# Antibody loops against a helix-turn-helix regulator

The target is a helix-turn-helix transcriptional regulator from Deinococci.

Target sequence: MTHADDPSRTDPKGNGGKPEQKRVDQDKPLYVISVAAELVDMHPQTLRLYERKGLIEPSRSAGKTRLYSQRNIEQLREIRRLTQELGVNLAGVEEIIRLRQRLDELQSNMEGRISTLQSQLSDHMADLWQRMLPAPEDSEPEEE

Starting antibody Fv, numbered sequentially along its heavy (H:) and light (L:) chains: VH: EVTLKESGPALVKPTQTLTLTCTFSGFSLSDSGDIFGWIRQPPGKALEWLANIILPDYESYNPSLKNRLTISKDTSKNQVVLTMTNMDPVDTATYYCARIDVSLRIVWGQGTMVTVSS VL: DIQMTQSPSSLSASVGDRVTITCLASEDIDDYLAWYQQKPGKAPKLLIYAADDLESGVPSRFSGSGSGTDYTLTISSLQPEDFATYYCQQLFSGPYTFGGGTKVEIK

Here is the predicted structure of the unmutated complex.
């Protein structure tokens, strides 16, 4: 770990500008397997193994080549951290990732429920507002 | 169209450091995710990959030569630079720069012959 | 490192012949393979990328095939301008190694 304090993500010097703060759509496919493997310090066959186990889902280009997104890179870095730094075996990594997916689904469901309730409240308030307006007995609409 | 041109000395003495520059045209190195690399070919021999660099500034080297190589890029000049230390006559070769895109398509420079002799 | 074993190292053929060149990778390279043509004194010219995709401007008599570890370059009807040395390269895992080359000569 002689270079743990010198990350490969250091922005290029001499490019005449500041580092980009928001570089990449997290899901945009950017990297072929050889590049992705280098970025995460893994062998490309390991990335294929993780794909087969469902731990990552790269996309395919129109030309059939796997392309990895920045989200895939971060997922791979987390797997490396769990296996190499924390000593979690691959079966444990699979379960941790499954649990995080369940947590994300639960959070998404809760956000959806909140959004639905907000919409229903908005509709109810609009309906109450409509009922409070004076309306003629006949079918003529109320002016202003 | 993308083109690449290598520049550097044609003759280097043993133990000296070689510096080669690859200048790109028709393509900007800024924000590129492509692989930029160097390859050499000794006279009459097979091609050998030396080093590559990827945005954001990720470098990789042929393990047999790792201690002698440094690759960098200068985006303001649209250049990729290779430095190779402790040159020896066995390092006499044509040196090429190359760009590999996400479709695995490779563009080569025309090459520069470097001779290492006293 | 992934070793690329290219065969034959040389061959002699006549104009109109079908020529087949083989590259064997020491491990599965997932179609991350390129084929090049090189004439003396010139840089290699890309013929095939991603194992079977023909580069723009390359004649259709050139084709690539294979998968896994076994890859083949085929020239369906050899032309006078095709006498050159051919190389394969894997782009799957660094260092991105090359085959030893196949010299195609006129008979």
């Amino acid at each position: 770990m002689t270079h743990a304090d010198d990350p490969s993500r250091t922005d290029p010097k001499g490019n005449g500008g500041k580092p980009e703060q928001k570089r990449v759509d997290q899901d945009k496919p950017l990297y072929v397997i050889s590049v992705a493997a280098e970025l995460v310090d893994m062998h490309p066959q390991t990335l294929r193994l993780y794909e087969r186990k469902g731990l990552i889902e790269p996309s395919r280009s129109a030309g059939k080549t796997r392309l990895y997104s920045q989200r895939n890179i971060e997922q791979l870095r987390e797997i490396r951290r769990l296996t190499q730094e924390l000593g979690v075996n691959l079966a444990g990594v699979e379960e941790i990732i499954r649990l995080r997916q369940r947590l994300d689904e639960l959070q998404s469901n809760m956000e959806g429920r909140i959004s639905t309730l907000q919409s229903q409240l908005s509709d109810h308030m609009a309906d109450l507002w409509q009922r409070m307006l004076p309306a003629p007995e006949d079918s003529e609409p109320e002016e202003e | 169209e993308v083109t690449l041109k290598e520049s550097g000395p044609a003759l280097v003495k043993p133990t000296q450091t070689l510096t080669l520059t690859c200048t790109f045209s028709g393509f900007s190195l800024s924000d590129s995710g492509d692989i930029f690399g160097w390859i050499r070919q000794p006279p009459g021999k097979a091609l050998e990959w030396l080093a590559n660099i990827i945005l954001p500034d990720y470098e990789s080297y042929n393990p047999s030569l790792k201690n002698r190589l440094t690759i960098s890029k200068d985006t303001s000049k649209n250049q990729v630079v290779l430095t190779m230390t402790n040159m020896d006559p066995v390092d006499t070769a044509t040196y090429y720069c190359a760009r590999i895109d996400v479709s695995l398509r490779i563009v080569w420079g025309q090459g520069t012959m470097v001779t290492v002799s006293s | 490192d992934i070793q690329m074993t290219q065969s034959p190292s040389s061959l002699s053929a006549s104009v109109g012949d079908r020529v087949t060149i083989t590259c064997l990778a020491s491990e599965d390279i997932d179609d991350y393979l390129a084929w090049y043509q090189q004439k003396p004194g010139k840089a290699p010219k890309l013929l095939i990328y991603a194992a079977d995709d023909l580069e723009s401007g390359v004649p259709s008599r050139f084709s690539g095939s294979g998968s896994g570890t076994d890859y083949t370059l085929t020239i369906s009807s050899l032309q006078p301008e095709d006498f050159a040395t051919y190389y394969c390269q894997q782009l799957f895992s660094g260092p991105y190694t090359f085959g030893g080359g196949t010299k195609v000569e006129i008979k």

Every structure and outcome here is a computed prediction, plausible but not verified by experiment.

## CDR-H2 and CDR-L3

What happens in round 1, when the starting design receives H:Tyr58Leu and L:Leu91Arg?

Predicted affinity rises, and this variant becomes the reference, the design on which further mutations are made and judged. H:Tyr58 rests against target Leu39, while the leucine also reaches Glu38. L:Arg91 only grazes target Ser34, losing the backbone hydrogen bond that L:Leu91 makes. Broader packing may outweigh that loss, but neither mutation is tested alone.

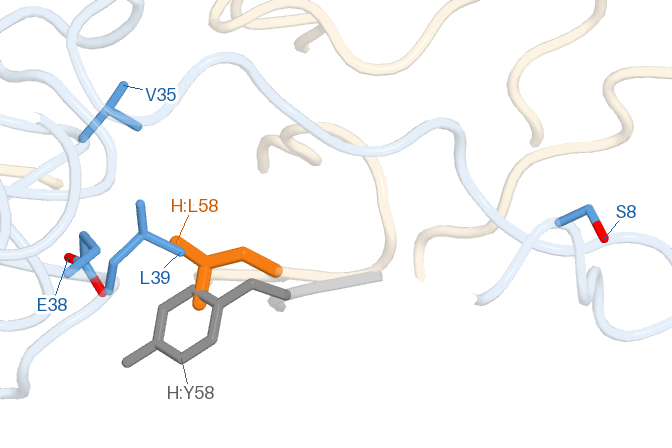
H:Tyr58Leu, with the old side chain in gray, the new one in orange, and target Ser8, Val35, Glu38 and Leu39 in blue. Here and below, any dashes link polar atoms that lie close in one sampled model; the text counts only contacts that most of the models share.

## CDR-L1 and neighboring loops

How does the reference respond to L:Glu27Gln and L:Asp28Gln in round 2?

The variant is expected to be a much weaker binder and is dropped. In the reference, L:Glu27 brushes target His43 and Gln45, while L:Asp28 makes a backbone hydrogen bond to Gln45 and a salt bridge with Arg48. A neutral amide cannot replace that charge pairing, a plausible cause, although the variant has no reliable pose to confirm it.

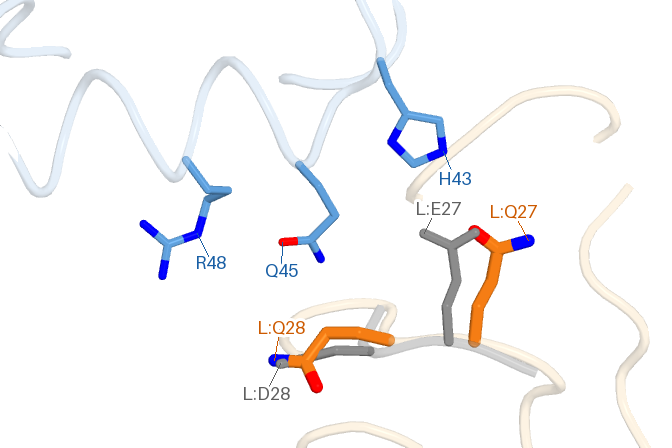
L:Asp28Gln and L:Glu27Gln with target His43, Gln45 and Arg48.

Round 3 combines L:Asp30Leu, L:Asp31Asn and L:Gly94Ser. What follows?

Predicted affinity falls sharply, so the reference stands. L:Leu30 still lies against target Arg48 but lacks the aspartate's salt bridges to Arg48 and Arg66, and L:Asn31 gives up the bridge to Lys64. L:Ser94, like the glycine, hardly meets target Glu38. Elsewhere, L:Tyr96 gains a hydrogen bond to target Glu38, but H:Leu104, L:Tyr32 and L:Phe92 lose contacts. This basic patch seems to favor acidic partners.

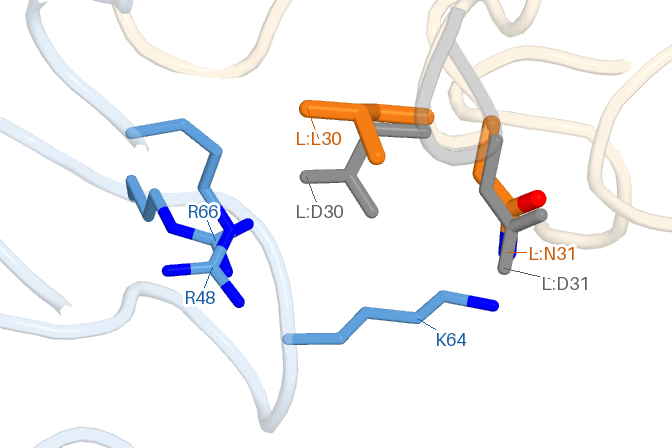
L:Asp30Leu and L:Asp31Asn with target Arg48, Lys64 and Arg66.

What do L:Tyr32Arg, L:Arg91Asn and L:Gly94Lys do in round 4?

They are predicted to destabilize the complex greatly and are discarded. L:Tyr32 lies against target Ile33 and Thr65 and hydrogen bonds to the Arg66 backbone, whereas L:Arg91 and L:Gly94 make only glancing contact. The new pose is uncertain, but removing the ring and placing positive charge near target Arg66 could both be costly.

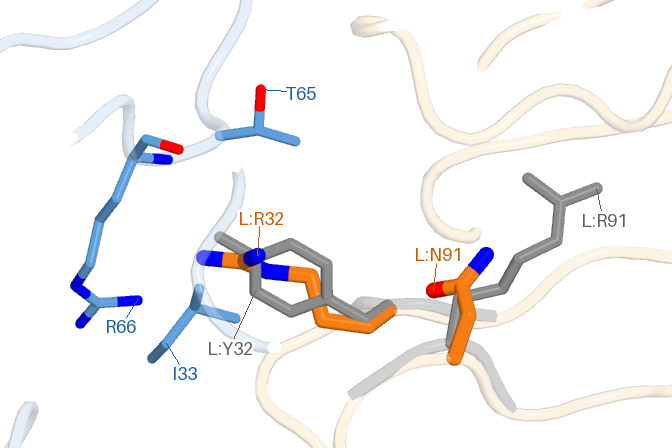
L:Tyr32Arg and L:Arg91Asn, laid onto the reference pose, with target Ile33, Thr65 and Arg66.

## Loops around the target's helices

Where do L:Glu27Tyr, L:Asp52Asn and L:Phe92Asp take the design in round 5?

Predicted affinity drops steeply, and none is kept. L:Phe92 nestles among target Ile33, Pro44, Gln45 and Arg48. The aspartate retains packing only with Pro44, and although it pairs with Arg48, L:Asp28 loses its own bridge there. L:Asn52 also forfeits a salt bridge to target Lys64, while L:Tyr27 stays peripheral. The new charge pair apparently cannot repay these losses.

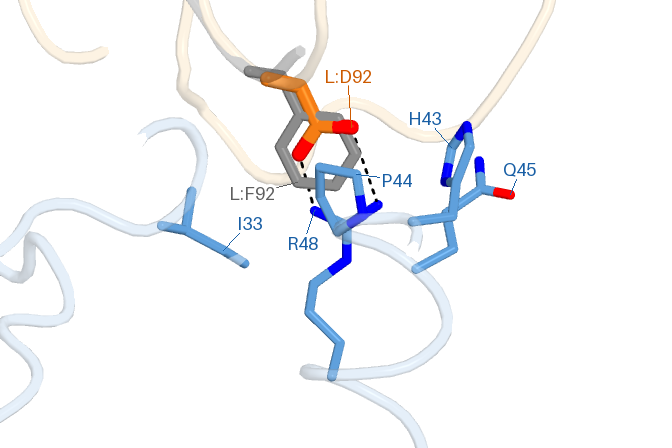
L:Phe92Asp with target Ile33, His43, Pro44, Gln45 and Arg48.

Round 6 introduces H:Ile54Met, L:Ala50Trp and L:Asp52Tyr. How does it compare?

This design is expected to be a weaker binder, so the reference remains. H:Met54 meets target Val35 as the isoleucine does. At target Lys64, packing by L:Trp50 replaces a backbone hydrogen bond, and the L:Asp52 salt bridge disappears. The pose shifts, perhaps to accommodate the larger rings: H:Val102 gains contact with target Leu67, but L:Asp28 loses its bridge to Arg48 and L:Tyr32 its hold on Thr65 and Arg66.

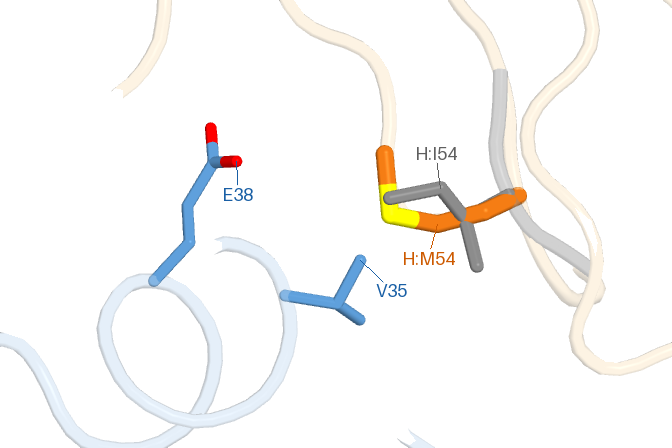
H:Ile54Met, with the old binder laid onto the new pose, beside target Val35 and Glu38.

What is the effect of H:Asp31Thr, L:Pro95Ser and L:Tyr96Trp in round 7?

A large fall in predicted affinity rules the set out. L:Tyr96 both touches and hydrogen bonds to target Ser34, but the tryptophan finds no lasting contact here, and L:Ser93 leaves target Pro44. The other mutated positions have no stable target contact before or after. Proline restricts the backbone, so its removal may reshape CDR-L3; the tryptophan cannot be singled out.

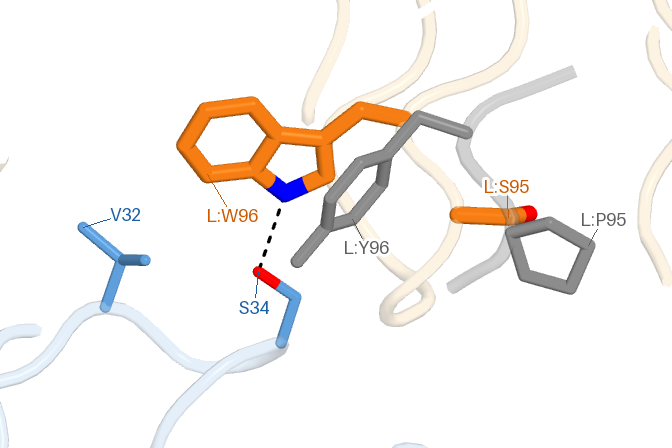
L:Tyr96Trp and L:Pro95Ser with target Val32 and Ser34.

How do H:Ile54Leu, H:Leu58Tyr and L:Tyr32Asp fare in round 8?

Together they are predicted to destabilize the complex severely and are set aside. The heavy chain gains contacts: H:Leu54 adds target Tyr31, and H:Tyr58 adds Val35 and a hydrogen bond to Glu38. L:Asp32, however, merely skims target Ile33, without the tyrosine's packing or its bond to the Arg66 backbone. That loss is the likeliest explanation.

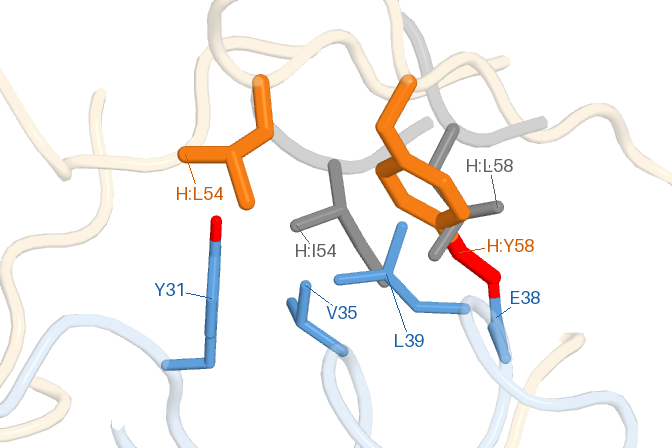
H:Leu58Tyr and H:Ile54Leu with target Tyr31, Val35, Glu38 and Leu39.

Round 9 brings L:Asp28Gly, L:Arg91Lys and L:Phe92Leu. What results?

A far weaker binder is expected, and the reference is unchanged. The variant cannot be placed with confidence, so only the old contacts offer clues. Glycine cannot form the salt bridge to target Arg48, and leucine may cover the Ile33 and Pro44 surface less well than a flat ring. L:Lys91 preserves the charge at a marginal contact.

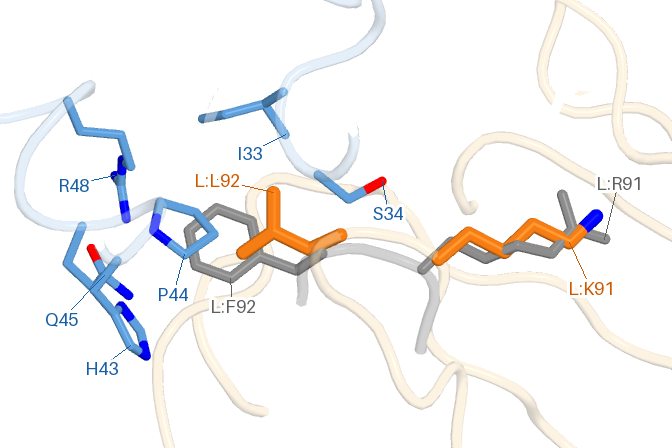
L:Phe92Leu and L:Arg91Lys, laid onto the reference pose, with target Ile33, Ser34, His43, Pro44, Gln45 and Arg48.

What comes of H:Asp31Gln and L:Tyr32Trp in round 10?

Predicted affinity falls a long way, and both are dropped. Neither H:Asp31 nor H:Gln31 steadily engages the target. L:Trp32 keeps target Ile33 and Thr65 and adds Val32, but loses the hydrogen bond to the Arg66 backbone. Meanwhile, L:Tyr96 switches its hydrogen bond from target Ser34 to Glu38. This suggests that the hydroxyl or exact size of L:Tyr32 matters as well as its aromatic surface.

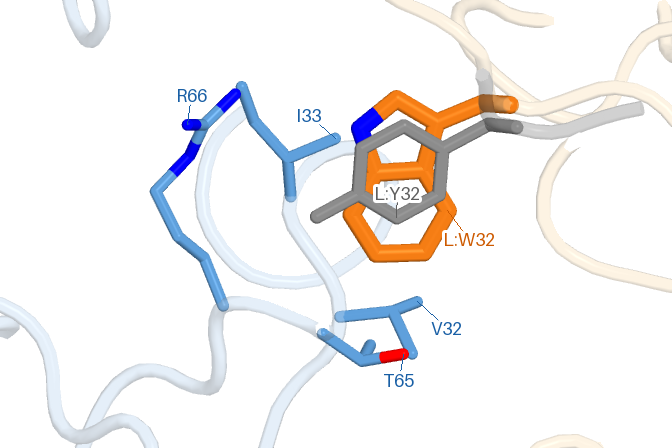
L:Tyr32Trp with target Val32, Ile33, Thr65 and Arg66.

In round 11, what do L:Glu27His, L:Asp52Glu and L:Phe92Thr change?

The complex is predicted to be strongly destabilized, leaving the reference in place. L:Glu52 retains the charge that pairs with target Lys64, and the replaced L:Glu27 makes only faint contact. Small, polar threonine probably cannot span target Ile33, Pro44, Gln45 and Arg48 as L:Phe92 does, though no dependable pose shows this.

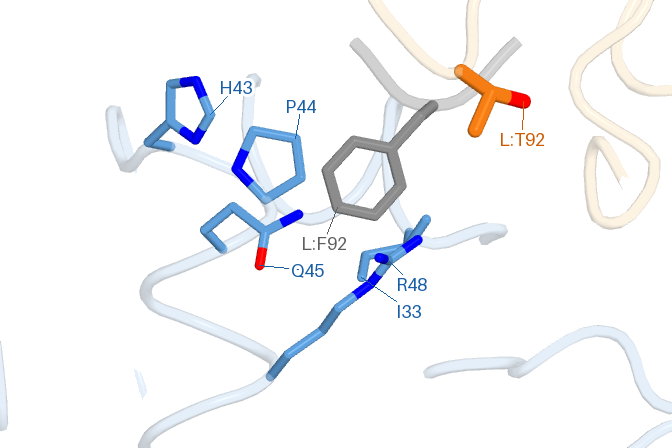
L:Phe92Thr with target Ile33, His43, Pro44, Gln45 and Arg48.

How does round 12 turn out, with H:Ile54Gln, L:Phe92Glu and L:Tyr96Glu?

The variant is expected to bind much more weakly and is not retained. Polar or charged groups replace side chains that rest on target Val35, the patch around Pro44, and Ser34, respectively. Burying such groups costs them their hydration, which may explain the result, but the binding geometry is unresolved.

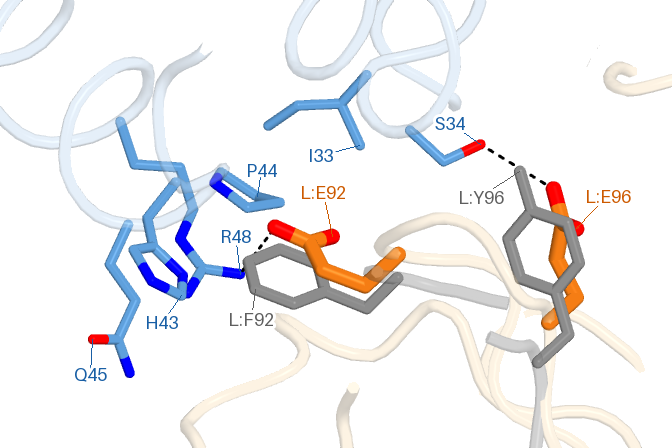
L:Phe92Glu and L:Tyr96Glu with target Ile33, Ser34, His43, Pro44, Gln45 and Arg48.

What happens with H:Asp31Leu, H:Leu58Arg and L:Glu27Thr in round 13?

Predicted affinity falls heavily, so these mutations go no further. Of the replaced residues, only H:Leu58 has substantial contact, with target Glu38 and Leu39. Arginine might pair with the former yet suit the latter poorly. Without a trustworthy pose, the contacts do not explain so large a fall.

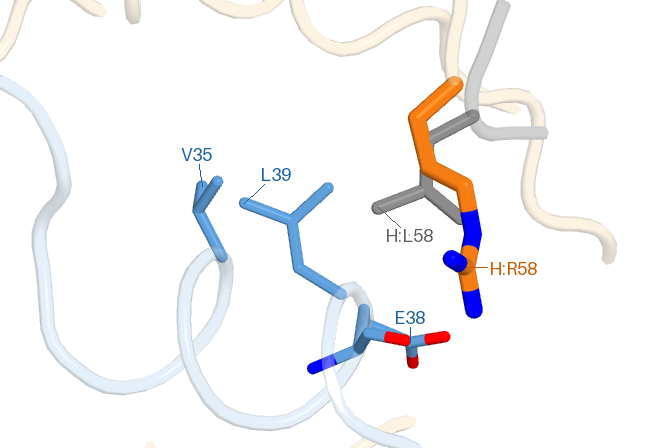
H:Leu58Arg, laid onto the reference pose, with target Val35, Glu38 and Leu39.

## CDR-H3 and the surrounding loops

Round 14 applies H:Leu58Tyr, H:Val102Arg and H:Leu104Gly. What is their effect?

They are predicted to stabilize the complex, and all enter the reference. H:Tyr58 keeps the packing on target Glu38 and Leu39 and adds a hydrogen bond to Glu38. Where H:Val102 only brushes the surface, the longer arginine hydrogen bonds to the backbone of target Pro29 and leans on Leu67. H:Gly104 surrenders contact with target Val32 and Thr65, possibly giving the loop room to adjust. The individual contributions cannot be separated.

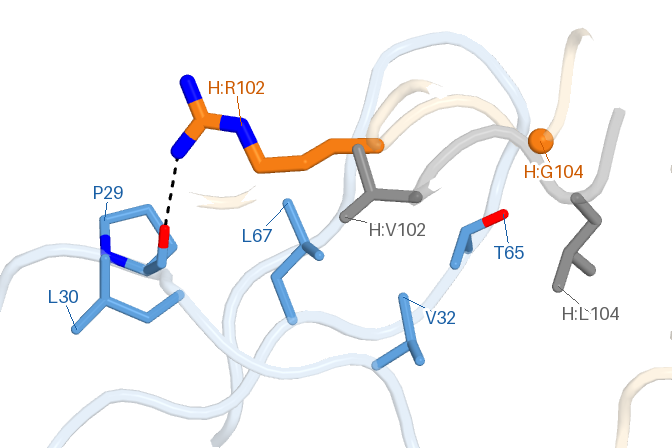
H:Val102Arg and H:Leu104Gly with target Pro29, Leu30, Val32, Thr65 and Leu67.

How does this reference respond to H:Ile35Met, L:Asp53Asn and L:Tyr96Trp in round 15?

The result is expected to be a stronger binder and becomes the reference. L:Asn53 turns a faint contact with target Gly63 into a hydrogen bond to its backbone, perhaps because an amide can donate where a carboxylate cannot. H:Met35 lightly touches target Val35 as well as Val32. L:Trp96 preserves the packing and hydrogen bond at target Ser34, unlike in round 7. Retaining L:Pro95 may allow this, although other residues differ too.

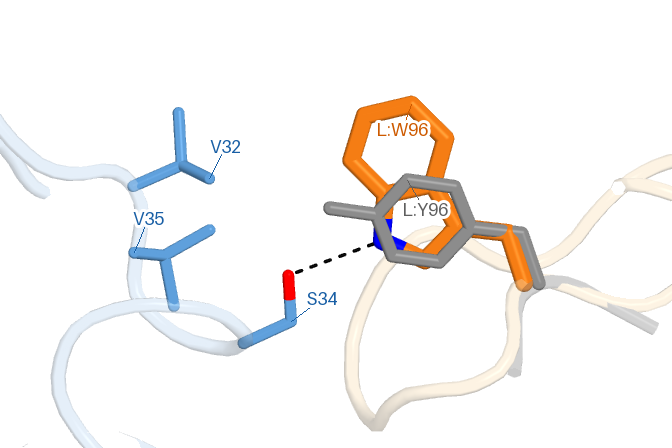
L:Tyr96Trp with target Val32, Ser34 and Val35.

## The whole interface

The round 15 design is the best overall, with predicted affinity far above the start. It carries H:Ile35Met, H:Val102Arg, H:Leu104Gly, L:Asp53Asn, L:Leu91Arg and L:Tyr96Trp, with H:Tyr58 restored.

Final sequence: VH: EVTLKESGPALVKPTQTLTLTCTFSGFSLSDSGDMFGWIRQPPGKALEWLANIILPDYESYNPSLKNRLTISKDTSKNQVVLTMTNMDPVDTATYYCARIDRSGRIVWGQGTMVTVSS VL: DIQMTQSPSSLSASVGDRVTITCLASEDIDDYLAWYQQKPGKAPKLLIYAADNLESGVPSRFSGSGSGTDYTLTISSLQPEDFATYYCQQRFSGPWTFGGGTKVEIK

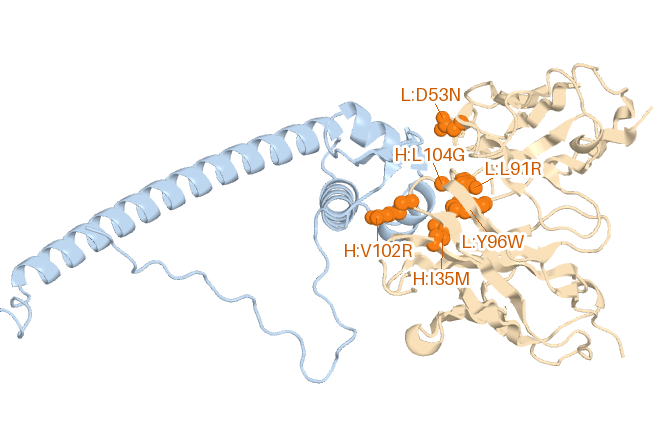
The final complex, with the target in pale blue, the binder in pale orange, and side chains that differ from the start as orange spheres.

The predictions favor an aromatic light-chain center: L:Phe92 against target Ile33, Pro44, Gln45 and Arg48, L:Tyr32 bonding to target Arg66, and tyrosine or tryptophan at L:96 bonding to target Ser34. Beside it, they favor acidic L:Asp28 and L:Asp30 facing the basic patch of target Arg48 and Arg66. L:Glu27, which hydrogen bonds to target His43 in the final design, also appears worth keeping.

On the heavy chain, they favor hydrophobic H:Ile54 on target Val35 and tyrosine or leucine at H:58 over target Glu38 and Leu39. Hydrogen-bond donors that reach the target's loop backbones, H:Arg102 and L:Asn53, accompany predicted gains, although H:Arg102 sits near the like charge of target Lys28.

Because every round changes several residues, these preferences are inferences. The predictions argue against replacing L:Phe92 or L:Tyr32, even with other hydrophobic residues, and against neutralizing the CDR-L1 acids. More tentatively, they disfavor crowding CDR-L2 with large rings or removing L:Pro95.